The target is a response regulator from Chitiniphilus, possibly just one domain of it: MKRKVLIVEDNPDMLDCIAEELRYLGHDALLANGVPDALAHLANEPDIDLLLADLQLRAELNGEALARHALTMQPRLQVVIMSGFDASYLSEDGRQRFTLLRKPYSLEELNRVLSPAVPTP

The starting binder is a nanobody: QVQLVESGGGLVQAGGSLRLSCAASRSTVRILLMGWYRQAPGKQRELVADILEPGGTYYADSVKGRFTIARDNAKNTAYLQMNSLKPEDTAVYYCNAIILRGGARELWGQGTQVTVSS

Predicted structure:
Amino acid sequence: MKRKVLIVEDNPDMLDCIAEELRYLGHDALLANGVPDALAHLANEPDIDLLLADLQLRAELNGEALARHALTMQPRLQVVIMSGFDASYLSEDGRQRFTLLRKPYSLEELNRVLSPAVPTP
Amino acid sequence: QVQLVESGGGLVQAGGSLRLSCAASRSTVRILLMGWYRQAPGKQRELVADILEPGGTYYADSVKGRFTIARDNAKNTAYLQMNSLKPEDTAVYYCNAIILRGGARELWGQGTQVTVSS
């Protein structure tokens, strides 16, 4: 199923790489190199399916703040946080609400998190 | 041009309170997000708290329950109420705003020193 994915990554080479991986998997990508670009996309593009955001943006750990704001702006978003750190770097609430994609990840792992969220009992 | 005007810092004893203010110089610009970062000497700058135009908030774990952010959209002003201050809160606090003018632009205040003595 084709999805519209907002990628947030401040490293431009990594941003391009993830965009190519998404397109290979059959998805559309909107690219943001930081929080201002991401918020502009969220304000202007109402049909985003998934946010794929790095936890660490500009050396600050503010990807979780962005994800919470993104959900306020578009409540139906699915959120995936990318991180080289384990889940202990997310808040307690973030560990409950967000899917973590550990870096480095395989294409299979990326494809798995791009699937629609399935509620668990 | 839009500028951020900060006020409210200073020296306070541990357990005390301070209120920071940050006002945008023009009321006609739409501000999506306002908030504060802080930076202690020798440390990386960190997001403390921010607030979206409709009121959604974020707080760093280190300040949850002690700090409260609010905004007055009519005045394009944000406030950070800092209670139960600890020496670890000592830093320069920078107001930050993200505005929409065609695209998104990021604005920073000049910084306000907060010093918490034991």

The site is mostly helical, taking in the target's V35, P36, D37, L39, A40, A43 and N44 on one stretch and A65, R68, H69, T72 and M73 on another, plus loop residues E60 and L61. Numbering is sequential along each chain and follows no antibody scheme. Every structure and outcome here is predicted, and none is measured. Each step mutates the parent sequence, meaning the best design so far.

## Step 1: L33→A

The binder's L33, in CDR1, rests against the target's L39 and H69. Is L33→A predicted to bind more tightly than the parent sequence?

No, predicted binding is weaker, so leucine stays. Alanine only grazes L39 and misses H69, probably being too short to bridge the two helices.

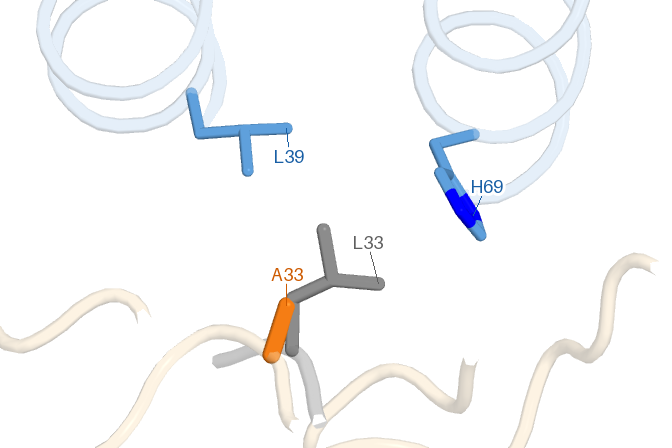
L33→A beside the target's L39 and H69, with the old side chain gray, the new one orange and target residues blue. These views use one predicted model apiece and draw its polar contacts as dashes; the discussion ignores those that don't recur across predictions.

## Step 2: E106→I

In CDR3, E106 touches the target's P36 and forms a salt bridge with its R58. Would E106→I make a stronger or a weaker candidate?

Weaker, by prediction, and it is dropped. Isoleucine merely brushes the target's P36 and E60. The binder's Y37 gains a hydrogen bond to the E60 backbone, but that apparently cannot repay the lost charge pair and packing.

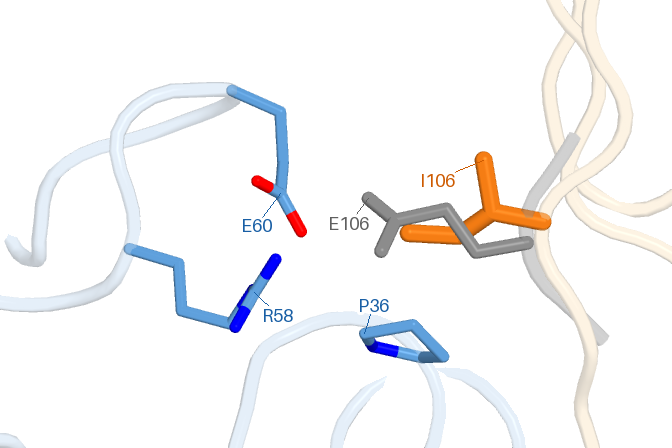
E106→I with the target's P36, R58 and E60.

## Step 3: D50→Y

D50, in CDR2, lies against the target's H69 and hydrogen-bonds to it. Is D50→Y something I'd regret ordering?

Probably, since predicted binding gets much worse. No reliable binding arrangement emerges. A bulky ring may be unable to fit where the short carboxylate meets the histidine, and D50 is kept.

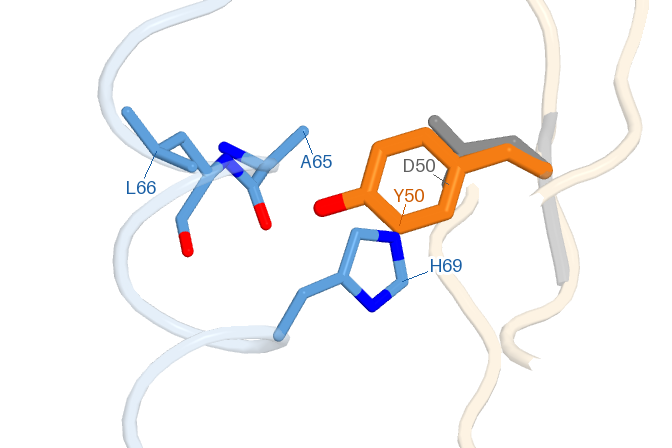
D50→Y laid onto the earlier design's pose, near the target's A65, L66 and H69.

## Step 4: D50→G

D50→G removes that same partner of H69 altogether. Is the expected binding any tighter?

No, it is expected to be far weaker, and again the binder cannot be placed with confidence. Glycine adds no bulk, so the loss common to both replacements, aspartate's hydrogen bond, is the likelier cause. D50 stays.

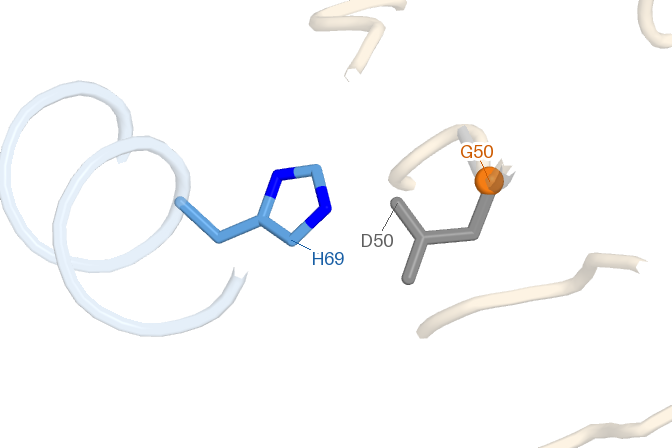
D50→G laid onto the earlier design's pose, by the target's H69.

## Step 5: L100→M

L100, in CDR3, only skims the target's A40 and A43. Does L100→M give a stronger or a weaker candidate?

Stronger, the prediction suggests, and M100 joins the parent sequence. The methionine holds no consistent contact with the target in this model, so the contacts leave the gain unexplained.

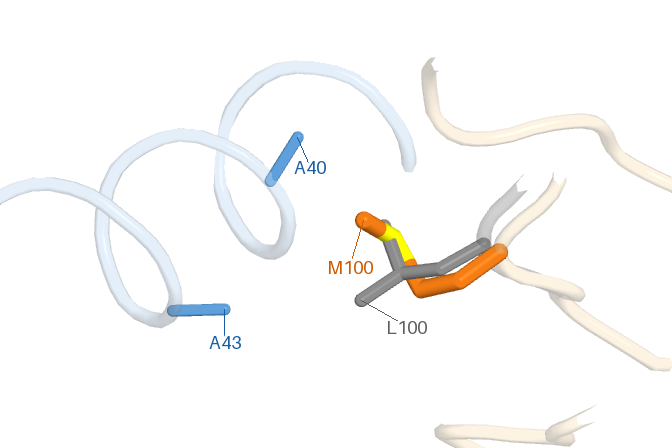
L100→M near the target's A40 and A43.

## Step 6: V29→A/P54→I

Neither V29 in CDR1 nor P54 in CDR2 keeps a steady hold on the target. Would I regret ordering V29→A/P54→I?

Very likely: computed binding is much worse, and the pair is discarded. The binder sits in a different pose, with I54 against the target's R68 and H69 and A29 still making no lasting contact. The shift may account for the loss, but this step cannot assign it to either mutation.

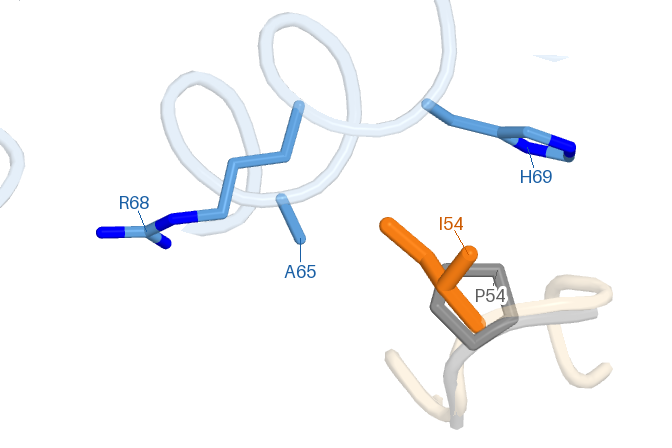
P54→I with the target's A65, R68 and H69, the old binder laid onto the new pose.

## Step 7: Y58→E/A104→P

The binder's Y58, in CDR2, leans on the target's A65 and R68, while A104 in CDR3 touches P36. Does Y58→E/A104→P tighten predicted binding?

Yes, it is predicted to bind more tightly, and both mutations carry forward. E58 keeps the tyrosine's contacts, reaches H69 and forms a salt bridge with R68. P104 covers A40 as well as P36, and the binder's L32 now meets A43. Charge pairing and a stiffer loop could both help, though their shares are unknown.

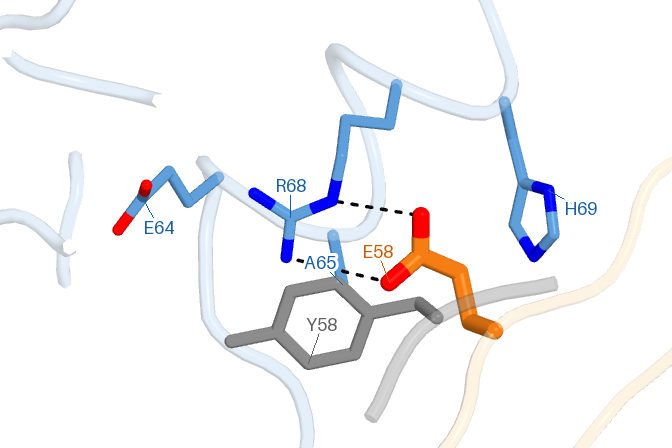
Y58→E among the target's E64, A65, R68 and H69.

## Step 8: E58→D/P104→A

E58 now contacts the target's A65, R68 and H69, and P104 its P36 and A40. Is E58→D/P104→A a stronger or a weaker candidate?

Weaker, as modelled, so the parent sequence stands. The shorter aspartate keeps the salt bridge to R68 but gives up the packing, and alanine loses A40. Either loss could matter; the charge pair alone does not seem to preserve the gain.

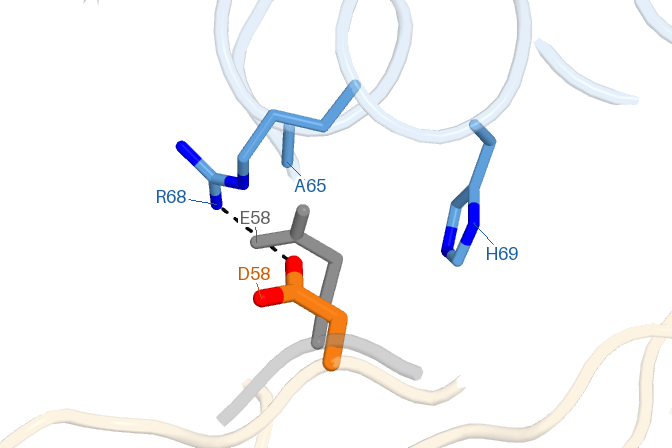
E58→D with the target's A65, R68 and H69.

## Step 9: P104→H/E106→W

P104 sits on the target's P36 and A40, while E106 by now only brushes P36. Is P104→H/E106→W an order I'd regret?

Probably, as predicted binding falls sharply, and neither mutation is kept. H104 adds the target's D37, and W106 lies against V35, P36 and L61. Elsewhere, the binder's L32 trades A43 for A40 and its E58 loses A65. The two large rings may nudge the binder out of its fit, though neither can be blamed alone.

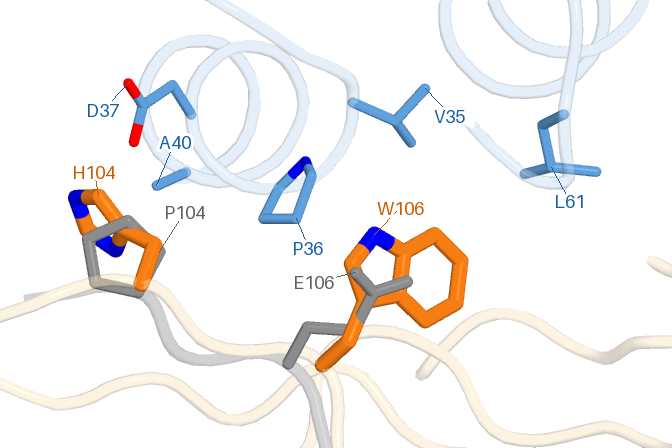
P104→H/E106→W with the target's V35, P36, D37, A40 and L61.

## Step 10: T28→D

T28, in CDR1, has no regular contact with the target. Is T28→D expected to bind more tightly than the parent sequence?

No, predicted binding is essentially unchanged, and threonine stays. Aspartate also remains clear of the target, so its charge presumably has little to act on.

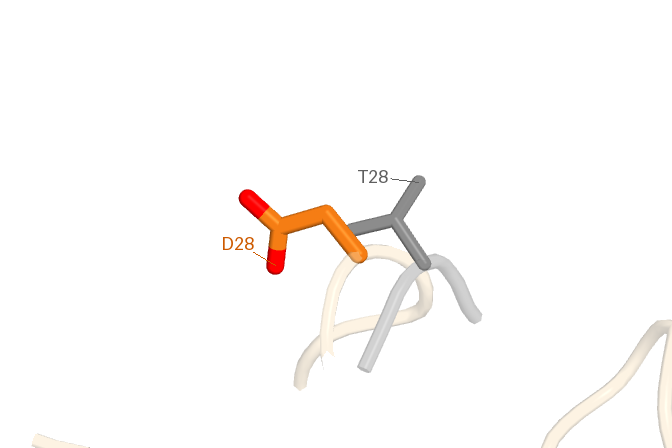
T28→D, with no target residue close enough to be drawn.

## Step 11: L32→W

The binder's L32, in CDR1, nestles against the target's L39 and A43. Would L32→W be a stronger or a weaker candidate?

Far weaker, according to the prediction, so L32 is retained. No trustworthy pose is found. Tryptophan is plausibly too large for a spot where leucine already lies close to the helix.

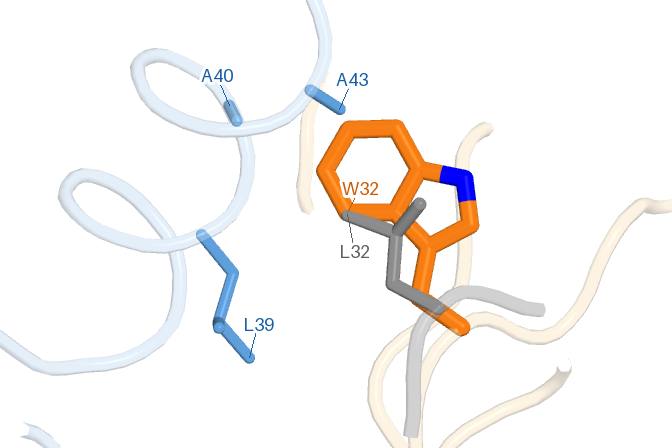
L32→W beside the target's L39, A40 and A43.

## Step 12: L33→R

L33 still spans the target's L39 and H69. Would I be sorry to have ordered L33→R?

Probably; modelled binding gets worse, and the mutation is set aside. Arginine keeps L39 but loses H69, while the binder's L32 picks up A40. As with alanine, the link to H69 goes, suggesting that length cannot substitute for leucine's branched, nonpolar shape.

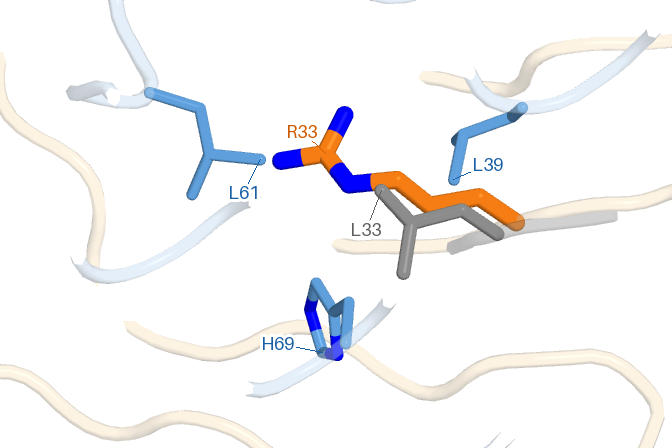
L33→R with the target's L39, L61 and H69.

## Step 13: G56→T

G56, in CDR2, makes only glancing contact with the target's H69 and T72. Does G56→T bind more tightly in the model?

No, predicted binding is much weaker, and glycine stays. Threonine settles against T72, but the binder's D50 stops packing against H69 and its E58 loses A65. The added side chain may prop the loop away or strain a turn that suits glycine.

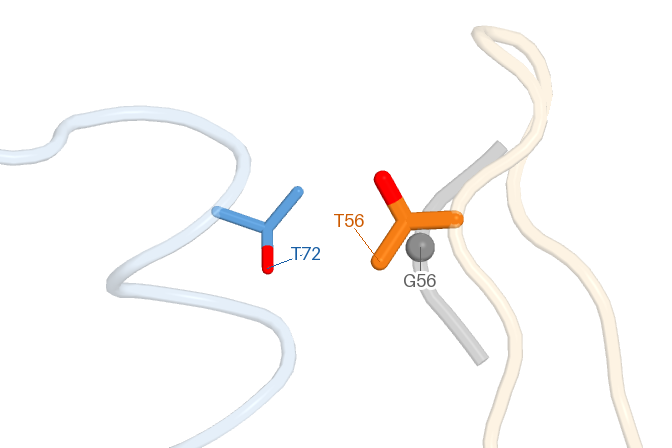
G56→T next to the target's T72.

## Step 14: P104→I

P104 covers the target's P36 and A40. Is P104→I the stronger candidate or the weaker one?

Much the weaker, by prediction, so proline remains. Isoleucine touches the same residues, and the binder's E106 even closes onto P36, so the contacts do not explain the drop. Proline's compact ring and its restraint on the CDR3 backbone may be what counts.

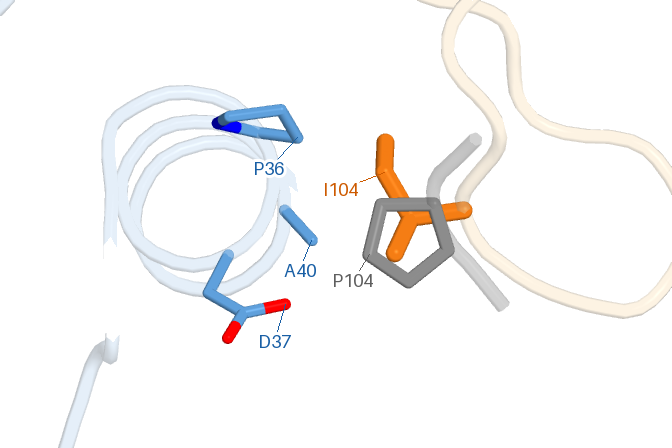
P104→I with the target's P36, D37 and A40.

## Step 15: L33→K

L33→K puts a flexible, charged chain in place of the leucine touching the target's L39 and H69. Is it something I'd regret ordering?

Very likely, because expected binding is far worse; L33 is kept. Lysine holds L39 but not H69, and the binder's D50 also loses its packing against H69. Every replacement here gives up that histidine, and a positive charge may further disturb the nearby aspartate.

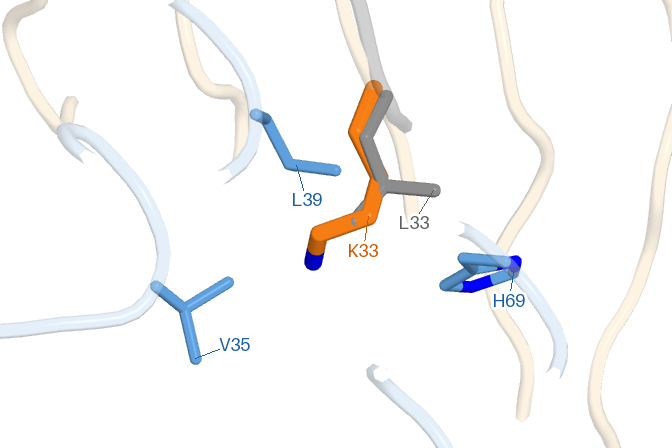
L33→K with the target's V35, L39 and H69.

## Step 16: P54→I

P54 has no stable contact with the target. Is P54→I, without a change at V29, predicted to bind more tightly than the parent sequence?

Yes, predicted binding is tighter, and I54 is adopted. It rests on the target's T72 and M73, probably extending the nonpolar patch made by the binder's L52. This casts suspicion on V29→A or the combination in step 6, although the parent sequence has also changed since then.

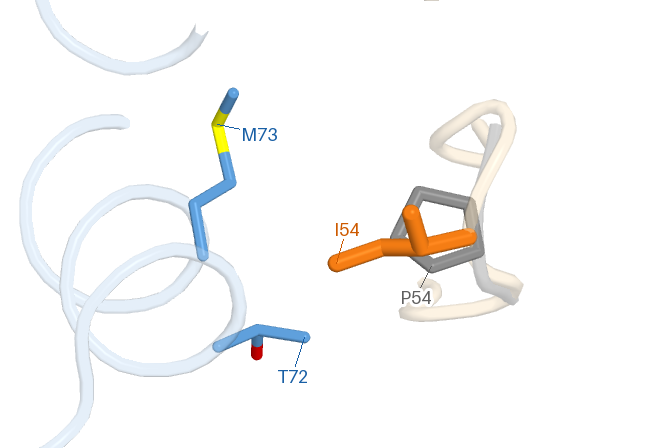
P54→I against the target's T72 and M73.

## What the target wants

The best design overall carries P54→I/Y58→E/L100→M/A104→P: QVQLVESGGGLVQAGGSLRLSCAASRSTVRILLMGWYRQAPGKQRELVADILEIGGTEYADSVKGRFTIARDNAKNTAYLQMNSLKPEDTAVYYCNAIIMRGGPRELWGQGTQVTVSS

Its predicted binding is far better than that of the starting nanobody, and its interface is modelled with confidence.

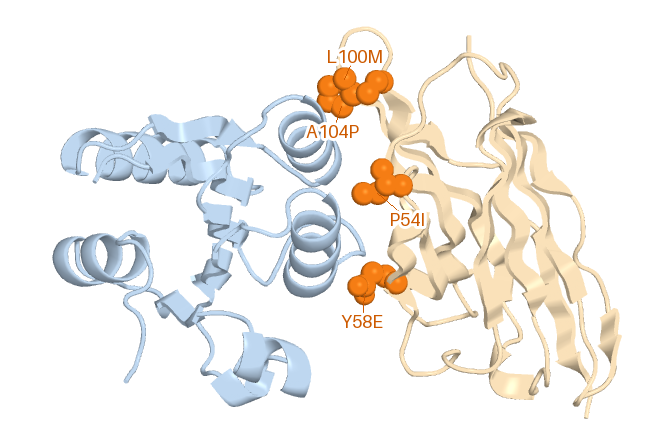
The whole final complex, with the target pale blue, the binder pale orange and side chains that differ from the start as orange spheres.

Around the target's H69, the predictions favor aspartate at binder position 50 for its hydrogen bond, leucine at 33 to bridge to L39, and glycine at 56. The target's T72 and M73 suit aliphatic side chains, L52 and I54. Its R68 pairs with E58, which is long enough to pack as well, though that mutation is only tested alongside another.

On the target's stretch from V35 to A43, the predictions favor moderate nonpolar residues: the binder's L32, the untested I98, M100 (which reaches A40 in the final model) and especially proline at 104. Framework residues Y37, R45 and L47, also untested, meet the target's E60 and L61.

The predictions argue against large rings at binder positions 32 and 50, stripping the side chain from 50, alanine or positive charge at 33, threonine at 56, and isoleucine at 104 or 106. Extra contacts are no guarantee of better predicted binding, particularly when they cost existing ones around the target's H69 and A65.